Nanobody side chains at a helical face of RpoN

The surface covered by this nanobody was a largely helical face of RpoN, the RNA polymerase sigma-54 factor from Bacillales, where aromatic and other nonpolar side chains lay among basic ones. All structures and binding effects described here were inferred by computation, and none was measured.

Target sequence, possibly a single domain: MDDFHCVEAALAGDDGALKTLHDRYVDHIFQYAYMSANNYHDAEEITQDVFLKMARALHTFRGDSSFKTWLFKISRHCVIDYYKKK

Starting nanobody: QVQLVESGGGSVQAGGSLRLSCAASGVTSSILEMGWFRQAPGKQREFVAAIQVDDGSTYYADSVKGRFTITRDNAKNTMYLQMDSLKPEDTAVYYCNAYLDEPNYPWAPYWGQGTQVTVSS

In silico complex, binder last:
């Protein structure tokens, strides 16, 4: 099931589809966060924040970009916010 | 094979300016983001600036905001970092990086070899 169809299913209440999106991207999100933070604990916190924001904002994804690109932007914002609070 | 090549580094007095370039070659996938990191002696590599390829959005570390400007030439896969009002604290090796959207590896990271920037007081 591609990302777009996973989003549609998750919005319809399929928790398995939401888990699929999480599992597909969590290691990539963590790697991105770790490159920026250079700290395992902080990278885990950033990763949790990205996933929380992804789930909250999922209804706003319209397919104007790939889901990868949309999620990447959320991840960049979370990293920037992390440095502002530090 | 994807390669990122930095240029434009050098020595400058405090208050001066430099312009770094990063040229990407061998790119067969879409570039999602290009950016700059830096590493000073004895310190960890830190984020400097990034530009999103699809909409041109830019992001800066607080330490460089208002002094550095990141831009990109879409036709050439080349990114620039204009560094103004340079301080001795900006002395570092500057690394270009890019994240590509590859079929089997979302957000594939690539790095250049780095270019030295030295700011004398």
């Amino acid at each position: 099931m591609d990302d777009f169809h996973c989003v549609e299913a998750a919005l319809a209440g399929d928790d398995g589809a939401l888990k699929t999106l999480h599992d597909r991207y969590v290691d990539h999100i963590f790697q991105y966060a770790y490159m920026s933070a250079n700290n395992y604990h902080d990278a885990e916190e950033i990763t949790q924040d990205v996933f929380l924001k992804m789930a909250r904002a999922l209804h706003t994804f319209r397919g104007d970009s790939s889901f990868k690109t949309w999620l990447f932007k959320i991840s960049r914002h979370c990293v920037i916010d992390y440095y502002k609070k530090k | 094979q994807v390669q990122l090549v930095e240029s434009g580094g050098g020595s400058v007095q405090a208050g001066g300016s430099l312009r770094l370039s990063c040229a990407a070659s061998g790119v067969t996938s879409s570039i999602l983001e290009m950016g700059w990191f830096r590493q000073a002696p004895g310190k960890q590599r830190e984020f400097v600036a990034a530009i999103q390829v699809d909409d041109g959005s830019t992001y800066y570390a607080d330490s460089v905001k208002g002094r550095f400007t990141i831009t990109r030439d879409n036709a050439k896969n080349t990114m620039y970092l204009q560094m103004d009002s340079l301080k001795p604290e900006d002395t570092a090796v500057y690394y270009c990086n890019a994240y590509l959207d590859e079929p089997n590896y979302p957000w594939a990271p690539y790095w250049g070899q780095g270019t030295q920037v030295t700011v004398s007081s």

Residues were numbered sequentially along each chain, without an antibody numbering scheme, and belong to the nanobody unless assigned to the target. Each step was made on, and compared with, the best design so far, called the parent sequence.

1. The first step was L32→I/Y99→L/L100→V/Y105→D. L32 in CDR1 had grazed target T69. In CDR3, Y99 lay against target Y32, M35 and F72, L100 had no lasting partner, and Y105 touched target H28 and hydrogen-bonded to target Q31. The set was expected to hurt binding. I32 reached target F72 and D105 bonded to target H28, but contacts from position 99 to target M35 and from position 105 to target Q31 disappeared, perhaps outweighing the gains.

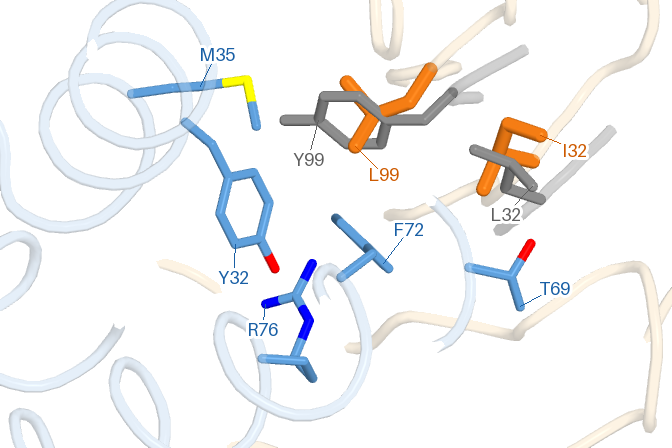
Y99→L and L32→I near target Y32, M35 and F72, with old side chains gray, new ones orange and target residues blue. In every panel, a dashed line is a polar contact in that particular model; the discussion ignores those that don't recur across predictions.

2. S29→G/L32→I/Y99→L/L100→V repeated three of those swaps, spared Y105 and altered the non-contacting S29. Predicted stability was about unchanged, and the parent sequence stayed. L99 held all of the tyrosine's partners this time, suggesting that leucine was tolerable and that the earlier penalty involved D105 in that setting.

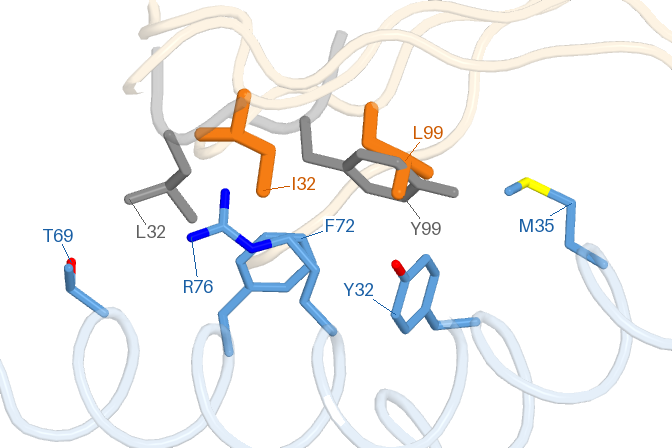
Y99→L and L32→I beside target Y32, M35, T69 and F72.

3. E33→I replaced a CDR1 glutamate that touched target F72 and formed a salt bridge with target R76. The swap was predicted to destabilize the complex greatly, leaving no reliable binding geometry. This parent sequence probably depended on the charge pair.

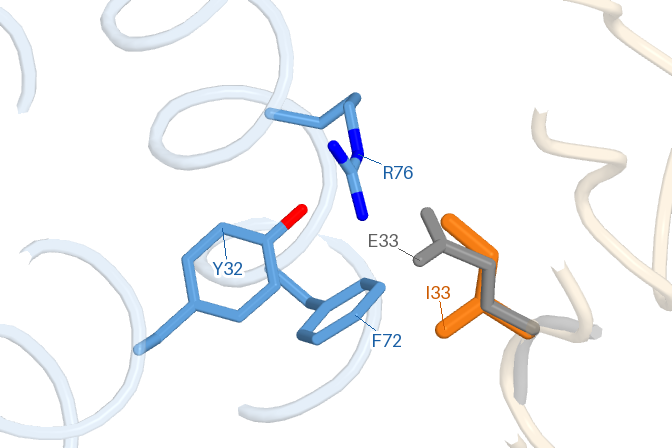
E33→I overlaid on the parent pose, near target Y32, F72 and R76.

4. Y99→I altered the residue resting on target Y32, M35 and F72. It was expected to help, and the variant became the parent sequence. Isoleucine kept the same partners, so contacts alone did not explain the gain; a compact hydrocarbon may have fitted the nonpolar patch more comfortably.

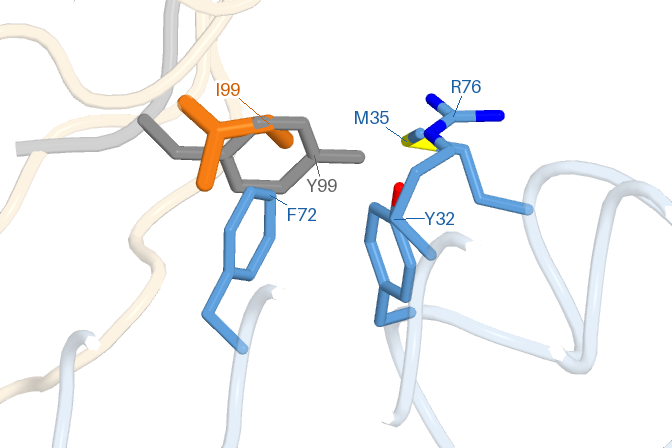
Y99→I against target Y32, M35 and F72.

5. In Q52→F/I99→D/L100→V/W107→P, Q52 of CDR2 had brushed target R76, while W107 of CDR3 had nestled among target H28, I29, L71, F72 and S75 and bonded to the target's K68 backbone. A large destabilization was predicted, with no dependable pose. Burying a charge at 99 and removing the indole were both plausible causes.

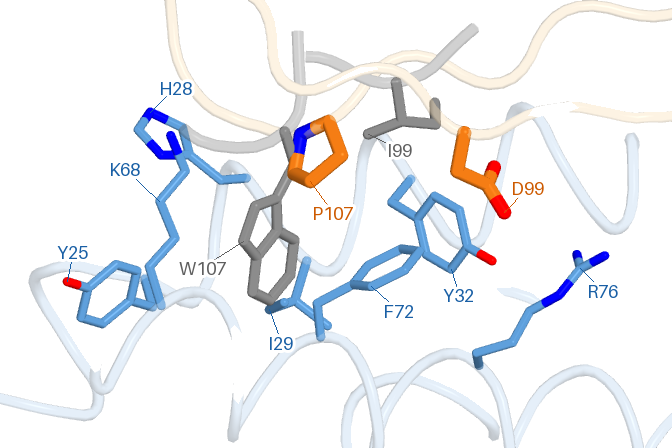
W107→P and I99→D near target H28, I29, Y32 and F72.

6. Y59→L/N97→A/P106→G/P109→E followed. Y59 in CDR2 had covered target R76, H77 and I80, and P106 target Y25, H28 and K68; N97 touched target M35, while P109 skimmed target Q31 and M35. These swaps were expected to hurt. L59 retained only target I80, and G106 only a backbone hydrogen bond to target K68. Lost packing apparently outweighed E109's new bond to the target's Y32 backbone.

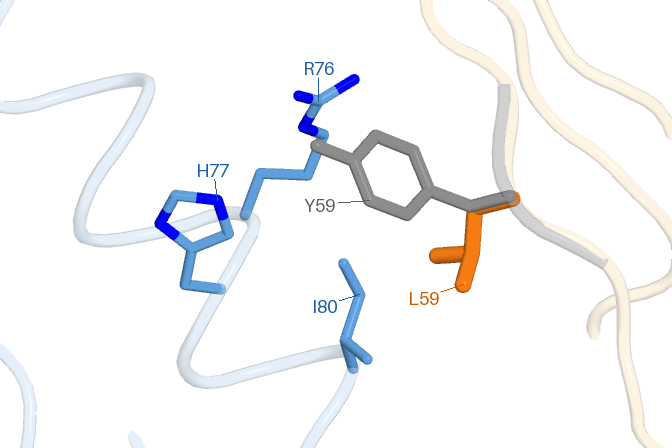
Y59→L beside target R76, H77 and I80.

7. W107→Q changed only the tryptophan lodged between target H28, I29 and F72. On its own it was predicted to destabilize the complex severely, and no credible pose emerged. A flexible polar amide presumably could not replace the broad ring in this largely hydrophobic hollow.

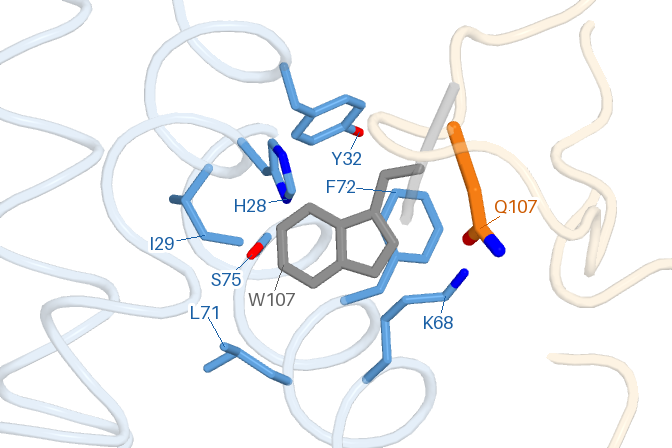
W107→Q among target H28, I29, L71 and F72.

8. D54→N/Y59→L/P106→L/P109→L neutralized a CDR2 aspartate paired with target K73 and revisited three positions from step 6. The combination was expected to hurt badly. With no reliable geometry to inspect, the cost could not be assigned to any one swap.

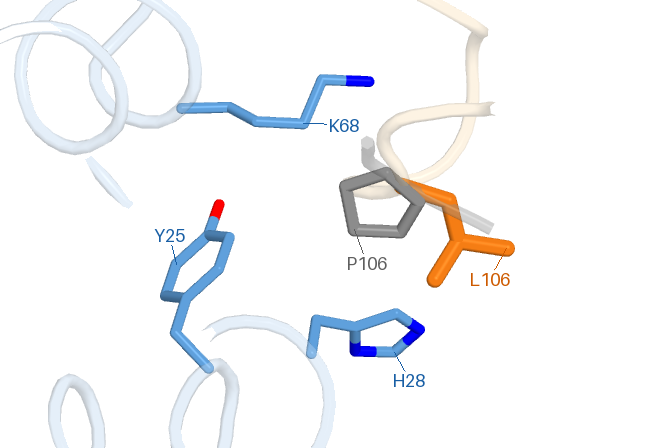
P106→L near target Y25, H28 and K68.

9. A50→E/Y59→M/P106→L/W107→I combined a swap at A50, which grazed target R76, with swaps at three well-packed positions. The complex was predicted to be less stable. E50 gained a salt bridge to target R76, but M59 kept only target I80, and I107 touched only target K68 and F72. The smaller side chains probably left too much surface uncovered.

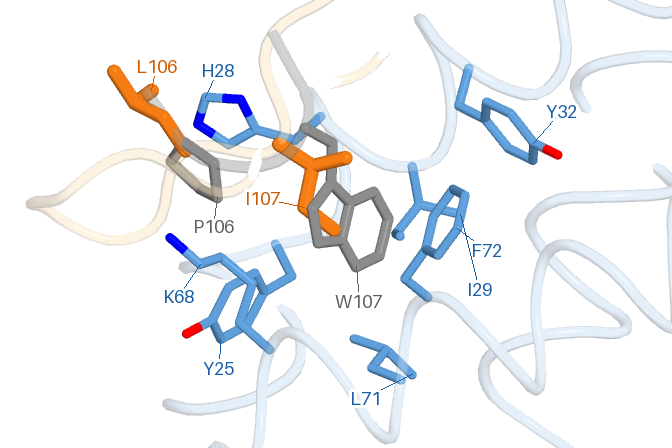
W107→I and P106→L near target H28, K68 and F72.

10. A50→G/I99→V/Y105→R/P106→Q altered residues facing target R76, the target's nonpolar patch and the area around target H28. A large loss of stability was predicted. G50 and R105 had no steady partners, V99 lost target M35, and Q106 kept only target H28, suggesting a cumulative loss of packing.

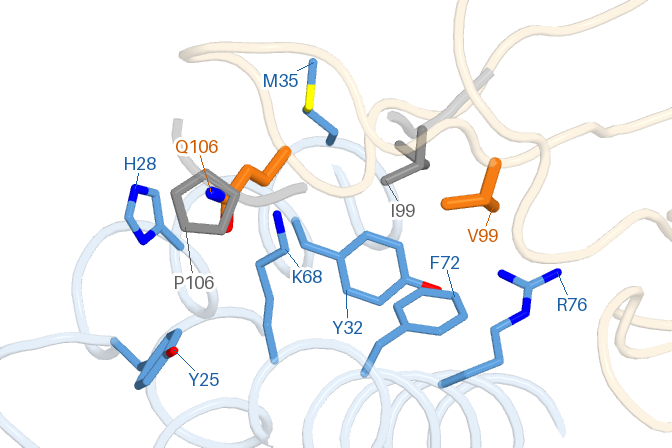
P106→Q and I99→V near target Y25, H28, Y32 and M35.

11. L32→Y/Q52→K/I99→E/W107→P changed L32, by now resting on target F72, the neighbor of target R76, and both central hydrophobic residues of CDR3. It was expected to hurt greatly and gave no trustworthy pose. As in step 5, an acid at 99 and proline at 107 were likely liabilities.

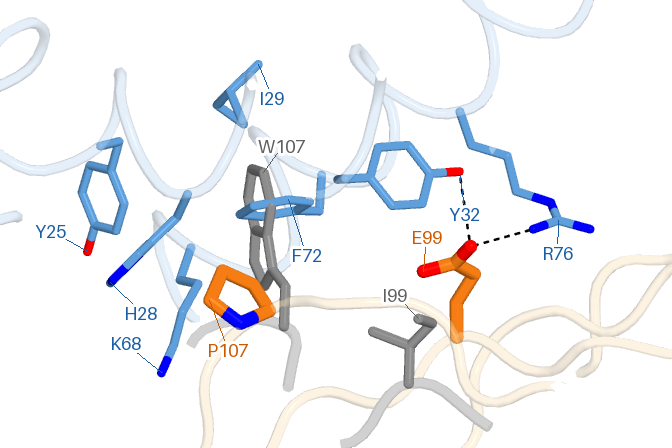
W107→P and I99→E near target I29, Y32 and F72.

12. In L32→R/D55→H/D101→E/P109→D, L32 had touched target F72 and D101 had paired with target K68; D55 and P109 made little or no contact. Strong destabilization was predicted, without a settled pose. Arginine may have suited the target's aromatic and basic surroundings poorly, though its effect was not isolated.

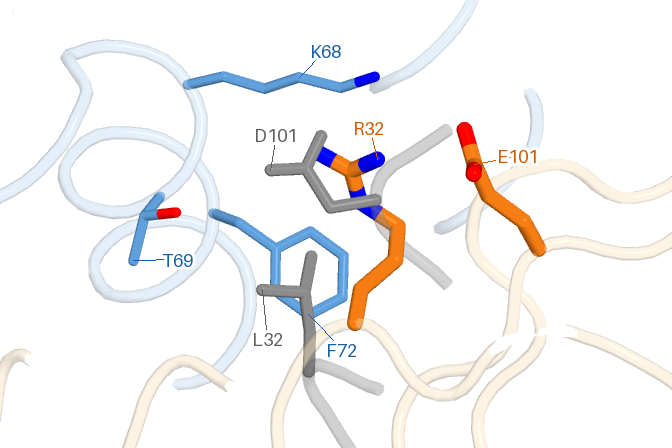
L32→R and D101→E near target K68, T69 and F72.

13. L32→Y/D54→N/D55→N/D101→W enlarged the residue on target F72 and removed three acids, two of them paired with target K73 and K68. This was expected to hurt substantially. No dependable pose remained, possibly because charge complementarity with the basic surface was lost.

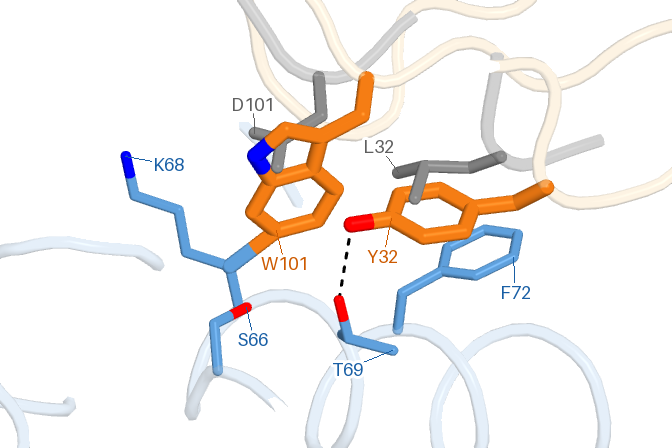
D101→W and L32→Y near target K68, T69 and F72.

14. L32→Y/Q52→I/I99→E/W107→P repeated step 11 with isoleucine beside target R76. It too was predicted to destabilize the complex greatly, with no reliable pose. Removing the lysine brought no rescue, pointing toward the three shared swaps.

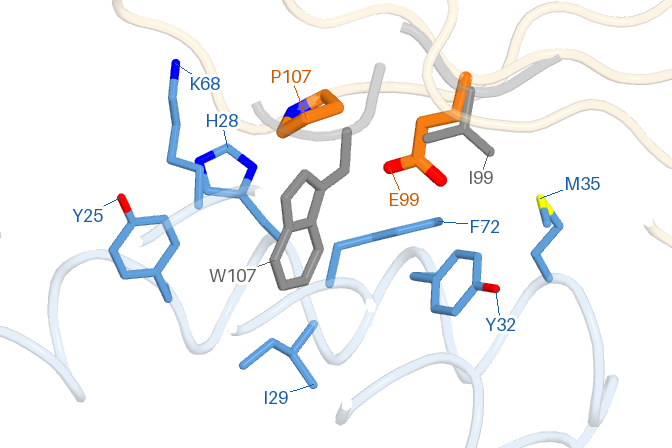
W107→P and I99→E overlaid on the parent pose, near target I29, Y32 and F72.

15. D54→Y replaced the salt-bridge partner of target K73. It was expected to make little difference, and the parent sequence was retained. Tyrosine lay along target K73 and hydrogen-bonded to target R76, apparently compensating for the lost charge.

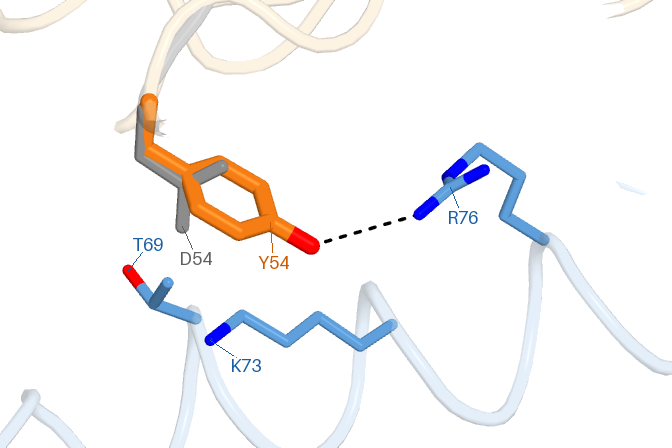
D54→Y beside target K73 and R76.

16. E33→W/D55→Y/I99→F/P106→W placed aromatics at three contacting positions and the unengaged D55; E33 had touched target Y32, F72 and R76. The set was expected to hurt heavily and yielded no credible pose. Crowding or loss of the E33 salt bridge could have been responsible.

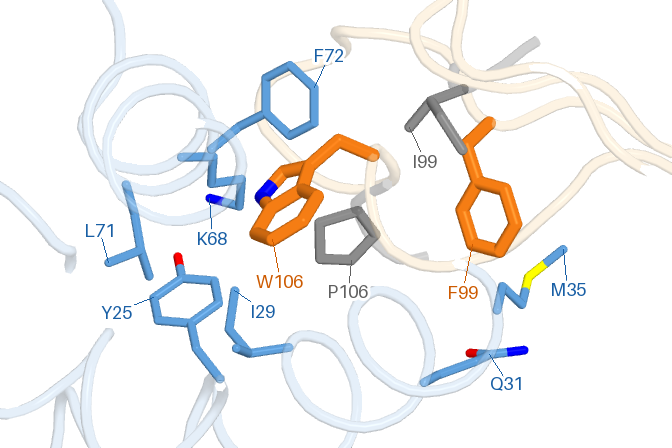
P106→W and I99→F near target Y25, M35, K68 and F72.

17. L100→I/Y105→D/P106→I/P109→I reworked CDR3, where L100 had no steady partner, Y105 and P106 flanked target H28, and P109 skimmed target Q31 and M35. These swaps were predicted to stabilize the complex greatly and were carried forward. I106 covered target R24, Y25, H28 and K68, and I109 covered target Q31, Y32 and M35. The backbones of E102, D105 and I106 bonded to target K68. Added packing and a resettled loop probably acted together, since D105 had also appeared in the unfavorable step 1.

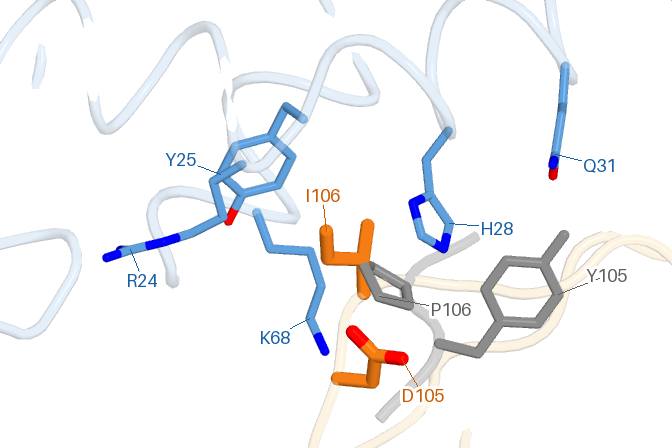
P106→I and Y105→D near target R24, Y25, H28 and K68.

18. E33→I/T58→P/I99→L/N104→D came next. E33 now touched target Y32 and F72 but no longer paired with target R76, I99 sat on the nonpolar patch, and T58 and N104 lacked steady partners. The set was expected to help and became the parent sequence. I33 and L99 both lay against target Y32 and M35, while framework F37 gained target Y34 and F47 gained target M35 and S36. Unlike in step 3, E33 had no salt bridge to lose, which may explain why isoleucine was now accommodated.

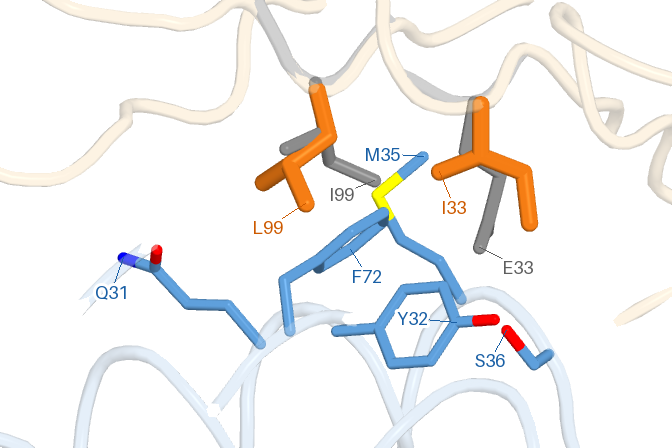
E33→I and I99→L near target Y32, M35 and F72, with the old binder laid onto the new pose.

19. L32→Y/Q52→Y/L99→D/D105→Y changed residues contacting target F72, Y32, M35 and K68, including Q52, now hydrogen-bonded to target Y32. Severe destabilization was predicted, with no reliable pose. An acid on the nonpolar patch and bulk at 32 were again plausible causes.

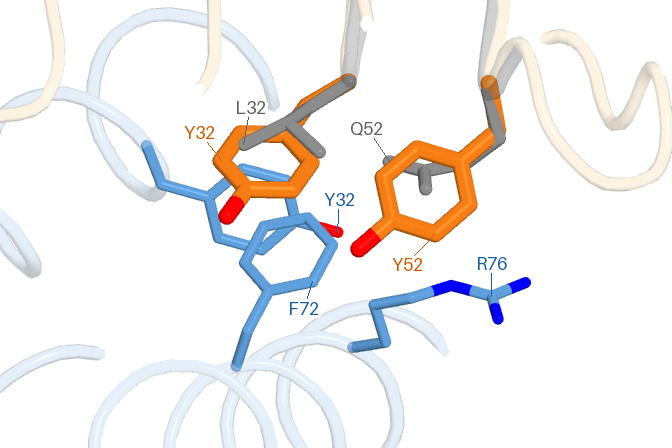
Q52→Y and L32→Y overlaid on the parent pose, near target Y32, F72 and R76.

The best design came from step 18 and accumulated the swaps of steps 4, 17 and 18, with leucine superseding isoleucine at 99. Its interface was modelled confidently, and it was predicted to be far more stable than the starting complex.

Final nanobody: QVQLVESGGGSVQAGGSLRLSCAASGVTSSILIMGWFRQAPGKQREFVAAIQVDDGSPYYADSVKGRFTITRDNAKNTMYLQMDSLKPEDTAVYYCNALIDEPDDIWAIYWGQGTQVTVSS

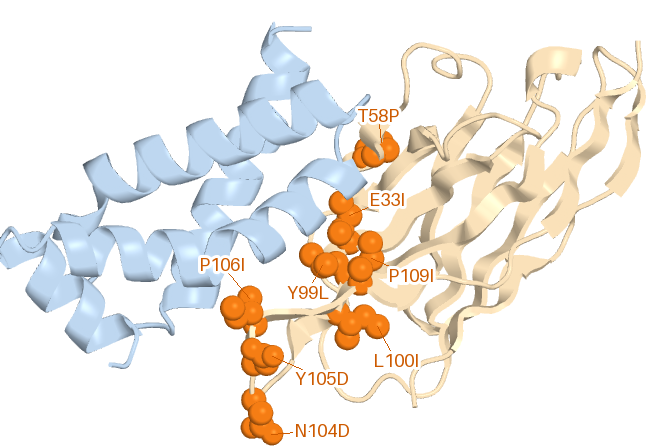
The final complex, with the target pale blue, the nanobody pale orange and side chains differing from the start as orange spheres.

The predictions favored a hydrophobic center bordered by acids. W107 against target H28, I29 and F72 was the clearest requirement, as every variant replacing it fared worse. Branched aliphatic residues suited 99 and 109 near target M35, 106 against target Y25 and H28, and 33 once its salt bridge was gone. L32 covered target F72, F37 and F47 extended the packing around target M35, and Y59 ended on target V79 and Y83. At the edges, D101 paired with target K68, which also bonded to the CDR3 backbone, while D54 and D55 paired with target R76 and D62 with target K86. The predictions disfavored acids at 99, tyrosine or arginine at 32, smaller residues at 59 and removal of several acids at once, although these were tested only alongside other swaps.